# A nanobody against a BON domain-containing protein

Target, the BON domain-containing protein: MMTHESGKDPRSASRSKDREDLAQCIEGYIERRASGRIRDLHVVCSEDKIILQGRSRTYHAKQLAQEAALDLTDGHSLLANQIVVC

Starting nanobody (both chains are numbered sequentially): QVQLVESGGGLVQVGGSLRLSCVVSGSRSFLLFMGWYRQAPGKRREMVADINLFDDIKYAGSVKGRFTISRDNAKKTSYLQMNNVKPEDTGVYYCRLFTLRDYWGQGTQVTVSS

Backbone model:
């Protein structure tokens, strides 16, 4: 088994910046996939959790946002879709 | 399982060029951030270059203008083109895939000789 342990750099402040950059990329991707139909879209990334926030007129757009976020995960991230349909 | 495999390292003369490759398997999230880092003996690992899914790119100041990061999404591969190499570029180069978790390759040695 070839396992690689090269993460000895303690970059906790840098990891907070990395999570912010990740959230912005996810927001951009969702905007493209949902054709801009999520108003006030905001993505929050924490250690193992991705939270989608915003408003949508349809459940279809909310589902597109969820599918877009799932395209970008590696199967280890919890996804909370808090987009409100109104 | 996510695996990152670097290749293309080796011996290169000062002023020369070398191209590193990193193939990603087992991940749907390779589209977010790909990066290259390096570690010289006795030093901390440092960022060299990264590229996000929109092709926004960042370089360390010490390599700007000499190194170019790119990617081929169809091949799930990131490249680091190293031109005009200097002795201080010697080290082990690691490929990184960043999601909420970090994935790292084994590293490939680059040695710059006169």
């Amino acid at each position: 088994m070839m396992t690689h342990e090269s993460g000895k750099d303690p970059r906790s402040a840098s990891r907070s910046k990395d999570r912010e950059d990740l959230a912005q990329c996810i927001e951009g991707y969702i905007e493209r996939r949902a054709s801009g139909r999520i108003r006030d879209l905001h993505v929050v990334c924490s250690e193992d959790k991705i939270i989608l926030q915003g408003r949508s007129r349809t459940y279809h757009a909310k589902q597109l946002a969820q599918e877009a976020a799932l395209d970008l995960t590696d199967g280890h991230s919890l996804l909370a879709n808090q987009i409100v349909v109104c | 399982q996510v695996q990152l495999v670097e290749s293309g390292g080796g011996l290169v003369q000062v002023g020369g060029s070398l191209r590193l490759s990193c193939v990603v398997s087992g991940s749907r999230s390779f589209l977010l951030f790909m990066g290259w880092y390096r570690q010289a003996p006795g030093k901390r690992r440092e960022m060299v270059a990264d590229i996000n899914l929109f092709d926004d790119i960042k370089y360390a100041g010490s390599v700007k203008g000499r190194f170019t990061i790119s990617r081929d999404n169809a091949k799930k591969t990131s490249y680091l083109q190293m031109n005009n190499v200097k002795p201080e570029d010697t080290g082990v180069y690691y490929c990184r895939l960043f999601t909420l978790r970090d994935y790292w390759g084994q590293g490939t040695q680059v040695t710059v000789s006169s």

All structures and changes in binding described here are computed predictions, not laboratory measurements.

## CDR3 and its neighbors

Problem: Is the binder mutation Tyr103→His expected to increase affinity for the target?

Solution: No; essentially no change is expected. Tyr103, in CDR3, packs against target Asp74 and hydrogen-bonds to it, whereas histidine only grazes it, so that contact appears dispensable. The starting design remains the reference, the best design so far, which is replaced only when a variant improves on it.

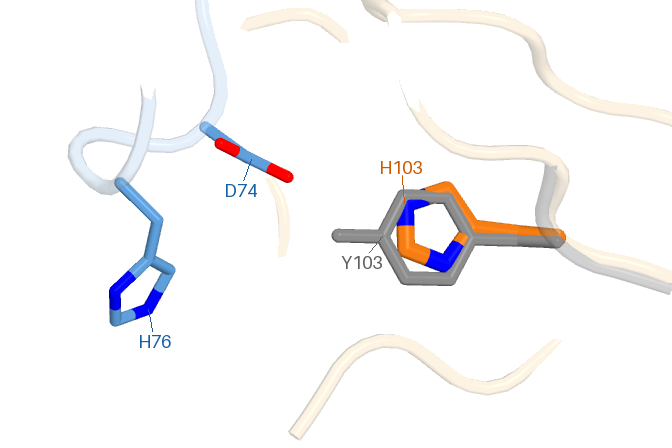
Tyr103→His near target Asp74 and His76, with the old side chain in gray, the new one in orange and target residues in blue. Dashes in these pictures mark polar contacts in a single prediction; only those that persist from model to model count as bonds in the text.

Problem: Does Asp102→Glu make the modelled binder stickier?

Solution: No, it is predicted to be about equally sticky. Glutamate is longer but carries the same charge, and it preserves this CDR3 position's salt bridge with target Arg15.

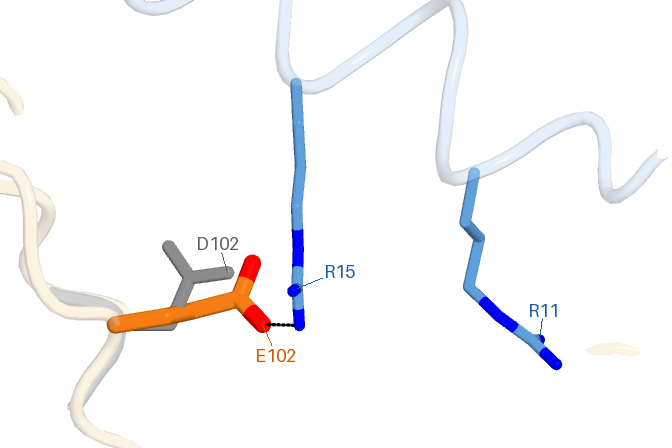
Asp102→Glu with target Arg11 and Arg15.

Problem: Is Leu32→Thr/Phe98→Met predicted to outperform the reference at binding?

Solution: No, the two are expected to perform alike. In CDR1, Thr32 keeps leucine's contact with target Leu72 but loses target Leu22. In CDR3, Met98 keeps target Asp18 but gives up target Arg19 and Leu22. This packing may be expendable, or the mutations may offset each other.

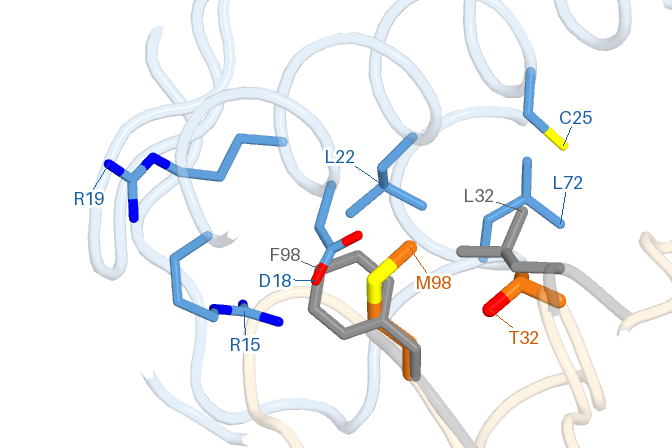
Leu32→Thr/Phe98→Met with target Asp18, Arg19, Leu22 and Leu72.

## Facing the target's helices

Problem: Is predicted binding diminished in the Phe33→His variant?

Solution: Yes, it is diminished. Phe33, in CDR1, lies against Asp21, Leu22 and Cys25 on a target helix, and with histidine the binder has no reliable placement. A smaller, more polar ring probably suits this partly hydrophobic patch less well.

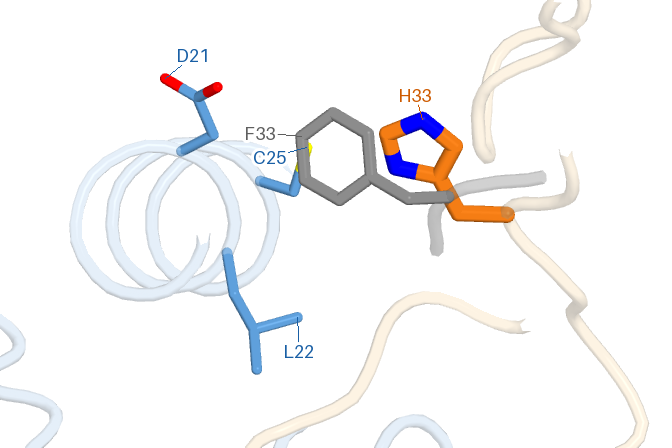
Phe33→His with target Asp21, Leu22 and Cys25.

Problem: Is Leu53→Gln/Arg101→Val expected to increase affinity?

Solution: No; a decrease is expected, and the docking becomes uncertain. In the reference, Leu53 of CDR2 touches target Leu72, while Arg101 of CDR3 forms a salt bridge with target Asp48 and rests on target His76. Making a hydrophobic contact polar or removing the charge could each be responsible.

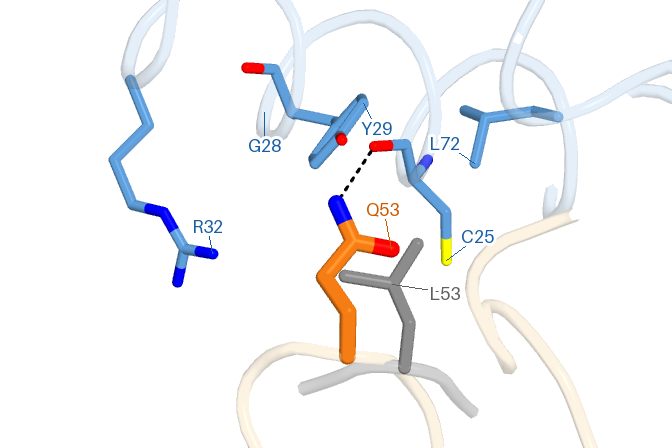
Leu53→Gln with target Cys25, Tyr29 and Leu72.

Problem: Does Phe33→Tyr/Leu53→Glu make the binder stickier in the prediction?

Solution: No, it is predicted to be far less sticky, with no trustworthy arrangement of the complex. The mutations add a hydroxyl to the ring that lay by target Leu22 and Cys25, and a charge where leucine met target Leu72. Burying polar groups is costly, which could explain the result, though neither mutation is tested alone.

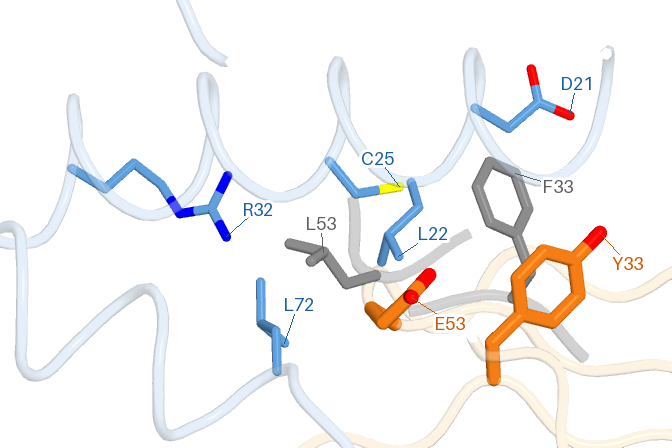
Phe33→Tyr/Leu53→Glu with target Asp21, Leu22, Cys25 and Leu72.

## CDR1 beside the target's Thr73–Asp74 loop

Problem: Is Arg28→Phe predicted to outperform the reference?

Solution: No, their modelled binding is alike. Binder Arg28 only brushes target Leu70, Asp71 and Thr73. Phenylalanine settles against target Thr73 and Asp74, but neighboring binder Ser29 loses target Leu72 and Thr73, so one contact may simply replace another.

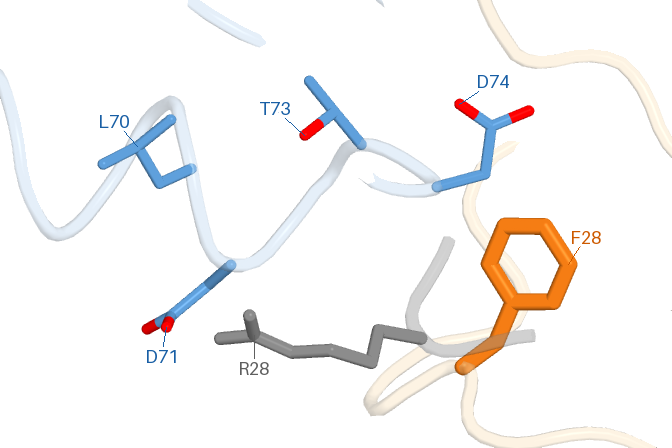
Arg28→Phe with target Asp71, Thr73 and Asp74.

Problem: Is predicted binding diminished in the Arg28→Pro/Asp102→Asn variant?

Solution: No, it is undiminished, at about the reference's level. Pro28 packs on target Asp74, while neutral Asn102 gives up the salt bridge and hardly reaches target Arg15. Neither original charge seems essential.

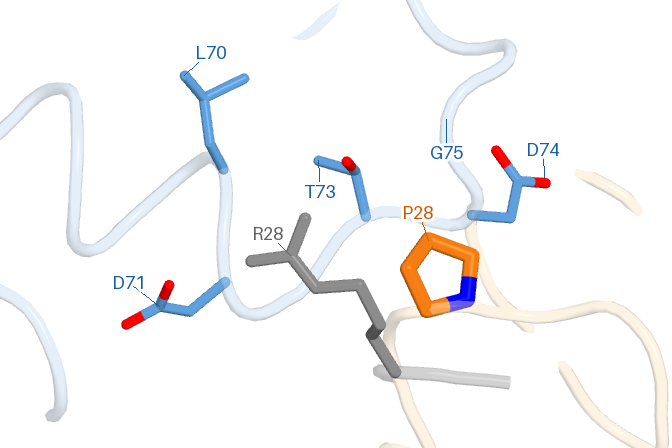
Arg28→Pro with target Thr73, Asp74 and Gly75.

Problem: Is Arg28→Met/Leu32→Ser expected to increase affinity?

Solution: No; little change is expected. Met28 reaches target Asp74, but binder Ser29 again loses its packing, and little Ser32 only skims target Leu22 and Leu72, where leucine sat. Position 28 evidently accepts very different side chains, as suits the edge of an interface.

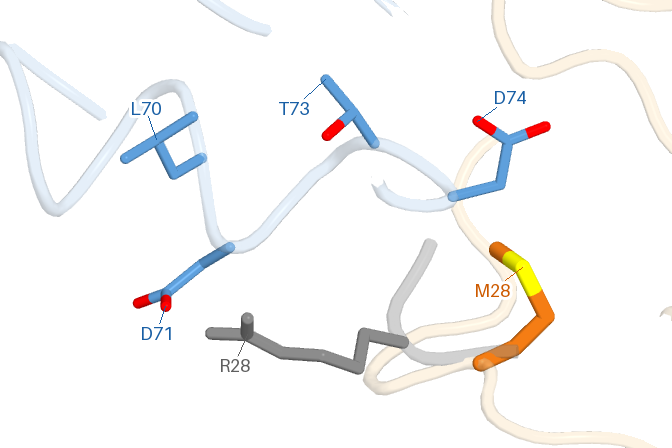
Arg28→Met with target Asp71, Thr73 and Asp74.

## The helical face and the neighboring strands

Problem: Does Asn52→Asp/Leu100→Arg make the modelled binder stickier?

Solution: No, it is predicted to be much less sticky, and its position on the target is unresolved. Asn52, in CDR2, touches target Cys25. Leu100, in CDR3, nestles among target Leu22, Cys45 and the stretch from Glu47 to Ile50. Both mutations bring charge to sites with nonpolar neighbors, and either could be the cause.

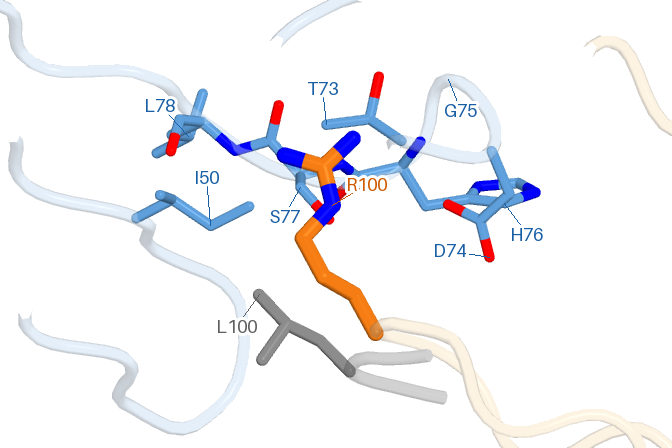
Leu100→Arg, with the variant laid onto the earlier design's pose, near target Ile50, Asp74 and His76.

Problem: Is Leu32→Ile/Phe54→Leu predicted to outperform the reference at binding?

Solution: Yes, it outperforms in the prediction and becomes the new reference. Ile32 keeps target Leu22 and Leu72 and adds target Cys25. Leu54, in CDR2, stays on target Cys25 and Gly28 but lets go of target Arg32, and binder Phe33 loses its packing on the helix. The new aliphatic side chains may fit better around target Cys25, although the credit cannot be divided between them.

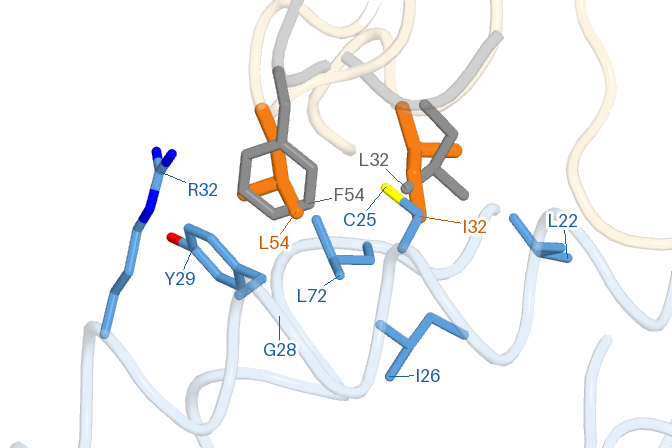
Leu32→Ile/Phe54→Leu with target Leu22, Cys25, Gly28, Arg32 and Leu72.

## Along CDR3

Problem: Is predicted binding diminished in the Asp102→Thr/Tyr103→Leu variant?

Solution: Yes, greatly, and no dependable binding mode emerges. Threonine cannot keep the salt bridge with target Arg15, nor leucine the hydrogen bond to target Asp74. Yet each interaction was given up earlier without evident cost. Losing both may matter, or the loop may change shape; the contacts do not settle it.

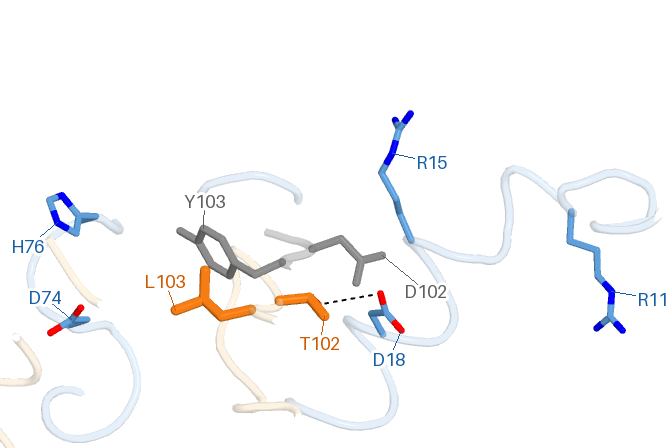
Asp102→Thr/Tyr103→Leu with target Arg15, Asp18, Asp74 and His76.

Problem: Is Phe98→Leu expected to increase affinity?

Solution: Yes, a large increase is expected, and this variant becomes the reference. Phenylalanine touches target Asp18, Arg19 and Leu22, while leucine packs only on Asp18. The binder shifts, and its Phe33 regains target Asp21, Leu22 and Cys25, although some contacts elsewhere go, including binder Lys58's salt bridge with target Asp21. Leucine may let the binder seat better on the helix. Shedding the ring may not be the whole explanation, since Met98 brought no gain alongside Thr32.

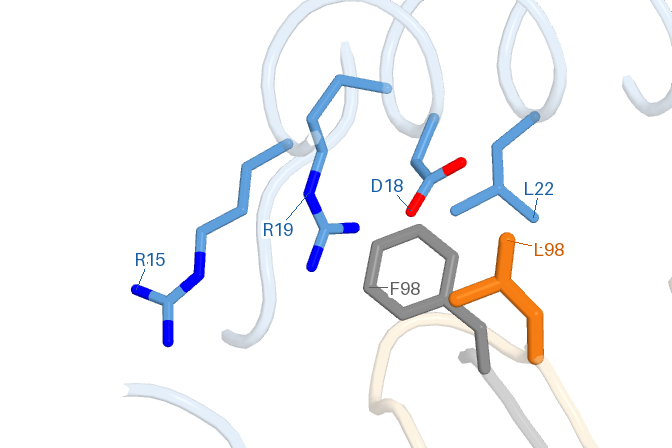
Phe98→Leu with target Asp18, Arg19 and Leu22.

Problem: Does Leu100→His/Arg101→Tyr make the binder stickier in the prediction?

Solution: No, it is predicted to be far less sticky. In the reference, Leu100 packs on target Glu47 and Ile50, and Arg101 on target Glu47 and His76. His100 leaves target Ile50 and hydrogen-bonds to target Ser14 and Ser77, while Tyr101 moves to target Ala13. The binder shifts, its Phe33 losing target Asp21 and Leu22 and its Ile32 losing target Ile26. The new hydrogen bonds apparently cannot repay the lost hydrophobic packing.

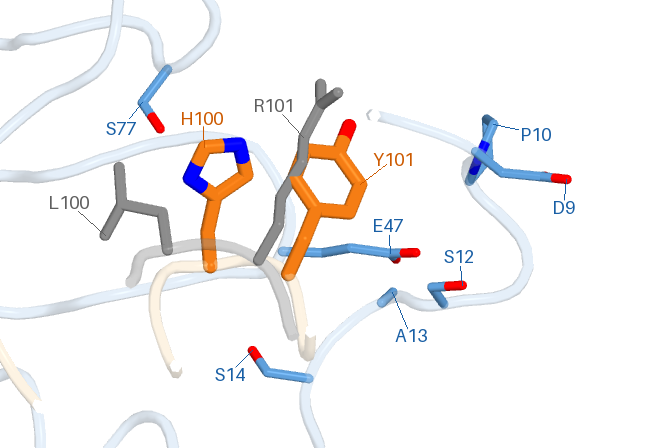
Leu100→His/Arg101→Tyr with target Ala13, Ser14, Glu47 and Ser77.

Problem: Is Arg28→Gly/Asp102→Val predicted to outperform the reference?

Solution: Yes, its modelled binding is better, and both mutations are carried forward. Arg28 was marginal, and glycine makes no lasting contact there. Asp102 now lies close to target Asp18, a like charge, whereas valine is neutral and scarcely touches it. Binder Phe30 also regains contact with target Leu72. Relief of repulsion is a plausible reason, but the glycine may contribute.

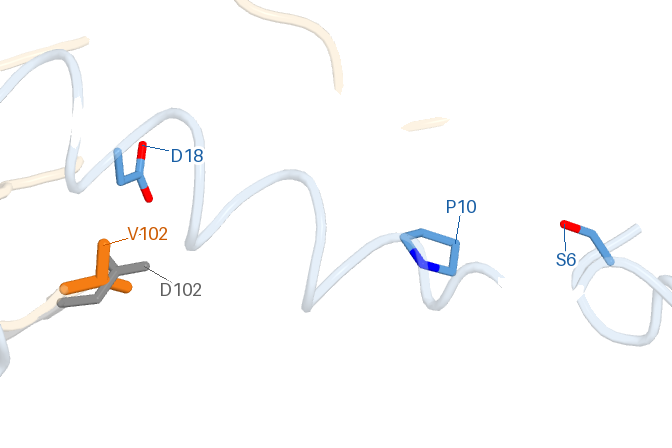
Asp102→Val with target Ser6, Pro10 and Asp18.

Problem: Is predicted binding diminished in the Arg96→Lys/Leu98→Phe variant?

Solution: Yes, severely. Arg96, in CDR3, forms a salt bridge with target Asp18, while the shorter lysine holds no steady contact despite its charge. Phe98 touches target Asp18 and Leu22, just as leucine does in this reference. The lost bridge may hurt, but the variant also undoes the favorable Leu98 mutation, so lysine cannot take all the blame.

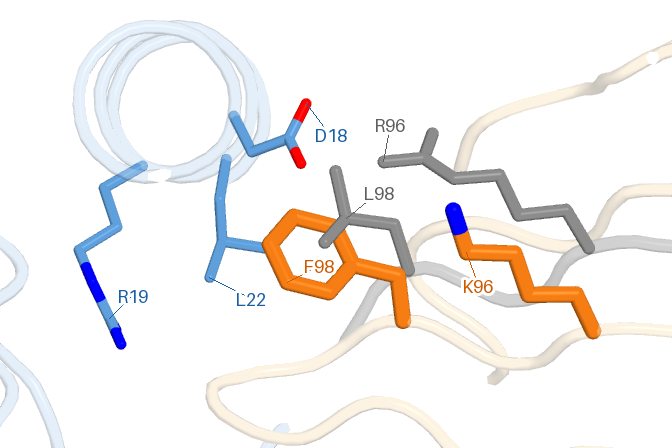
Arg96→Lys/Leu98→Phe with target Asp18, Arg19 and Leu22.

## CDR1, CDR2 and the helical patch

Problem: Is Ile32→Phe/Leu98→Phe expected to increase affinity?

Solution: No; a large decrease is expected. Ile32 spans target Leu22, Cys25, Ile26 and Leu72, but phenylalanine keeps only Leu22. Phe98 retains target Asp18 and loses target Leu22. The rings may be too bulky to seat here, though the return of Phe98 could account for much of the decline.

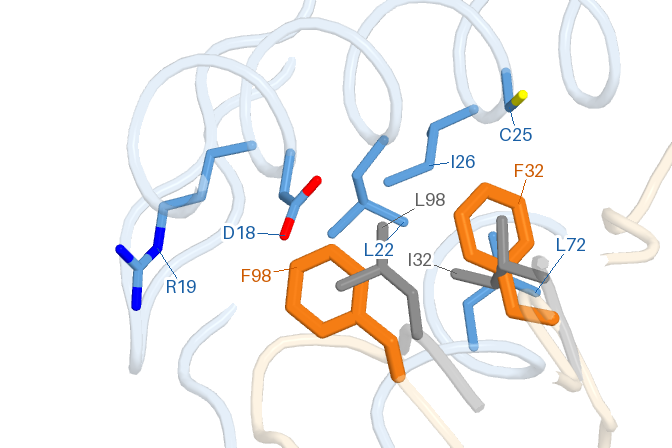
Ile32→Phe/Leu98→Phe with target Asp18, Leu22, Cys25, Ile26 and Leu72.

Problem: Does Ile57→Thr make the modelled binder stickier?

Solution: No, it is predicted to be much less sticky. Neither side chain at this CDR2 position steadily touches the target, so direct contacts offer no explanation. The binder nevertheless shifts: its Phe30 loses a backbone hydrogen bond with target Asp71, its Ile32 leaves target Ile26, and its Phe33 leaves target Leu22. Isoleucine may support the loops from within the nanobody.

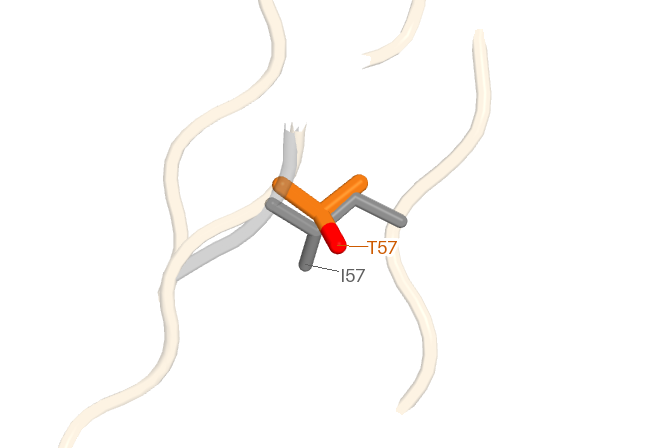
Ile57→Thr, with no target residue close enough to be drawn.

Problem: Is Phe30→Tyr/Leu53→Phe predicted to outperform the reference at binding?

Solution: No, it is expected to underperform badly. Tyr30, in CDR1, keeps target Asp71 and Leu72 but loses phenylalanine's packing on target Tyr29 and the backbone hydrogen bond with Asp71. Phe53 adds target Cys25 and Leu72 to leucine's contact with target Tyr29. The binder moves, and again its Ile32 and Phe33 lose target Ile26 and Leu22, respectively. Extra bulk at either site may push it out of register.

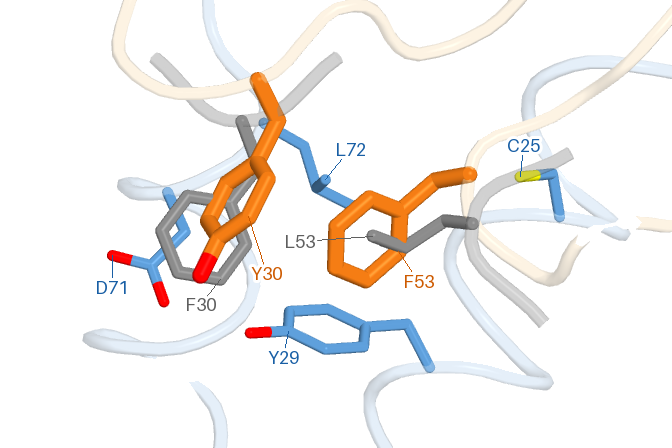
Phe30→Tyr/Leu53→Phe with target Cys25, Tyr29, Asp71 and Leu72.

## What the target wants from a binder

The best design is Arg28→Gly/Leu32→Ile/Phe54→Leu/Phe98→Leu/Asp102→Val. It is predicted to bind far better than the starting nanobody, with a confidently modelled interface.

Its sequence: QVQLVESGGGLVQVGGSLRLSCVVSGSGSFLIFMGWYRQAPGKRREMVADINLLDDIKYAGSVKGRFTISRDNAKKTSYLQMNNVKPEDTGVYYCRLLTLRVYWGQGTQVTVSS

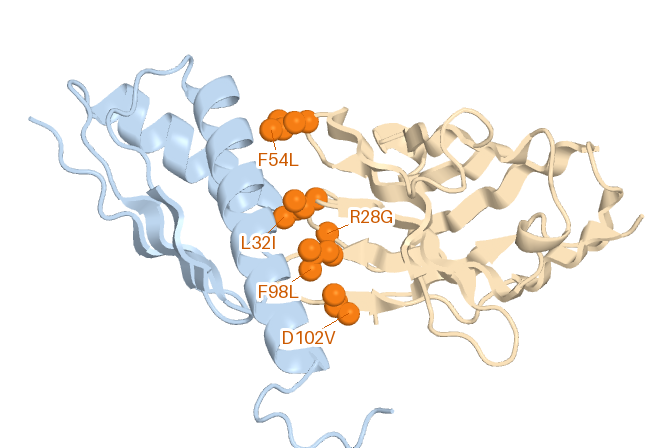
The whole final complex, with the target in pale blue, the binder in pale orange and side chains that differ from the start as orange spheres.

The predictions favor a close hydrophobic fit over the target's helical patch of Leu22, Cys25, Ile26, Tyr29 and Leu72. Binder Phe30, Ile32 and Phe33 cover it from CDR1, joined by Leu53 and Leu54 from CDR2. In CDR3, Leu98 gives the clearest single gain, and Leu100 reaches target Ile50 on a nearby strand.

Around this core, the favored design pairs positive charges with the target's acids: binder Arg96 with target Asp18, and binder Arg101 with target Asp74. It leaves binder position 102 neutral beside target Asp18. Binder position 28 is permissive, while Ile57 is worth keeping even without a target contact.

The predictions disfavor threonine at binder position 57, histidine at 33 and phenylalanine in place of Leu98. Less certainly, because these mutations come in pairs, they argue against polar or charged side chains at 53 and 100 and against added bulk at 30, 32, 33 and 53. New contacts appear worth little when they displace the binder from the hydrophobic patch.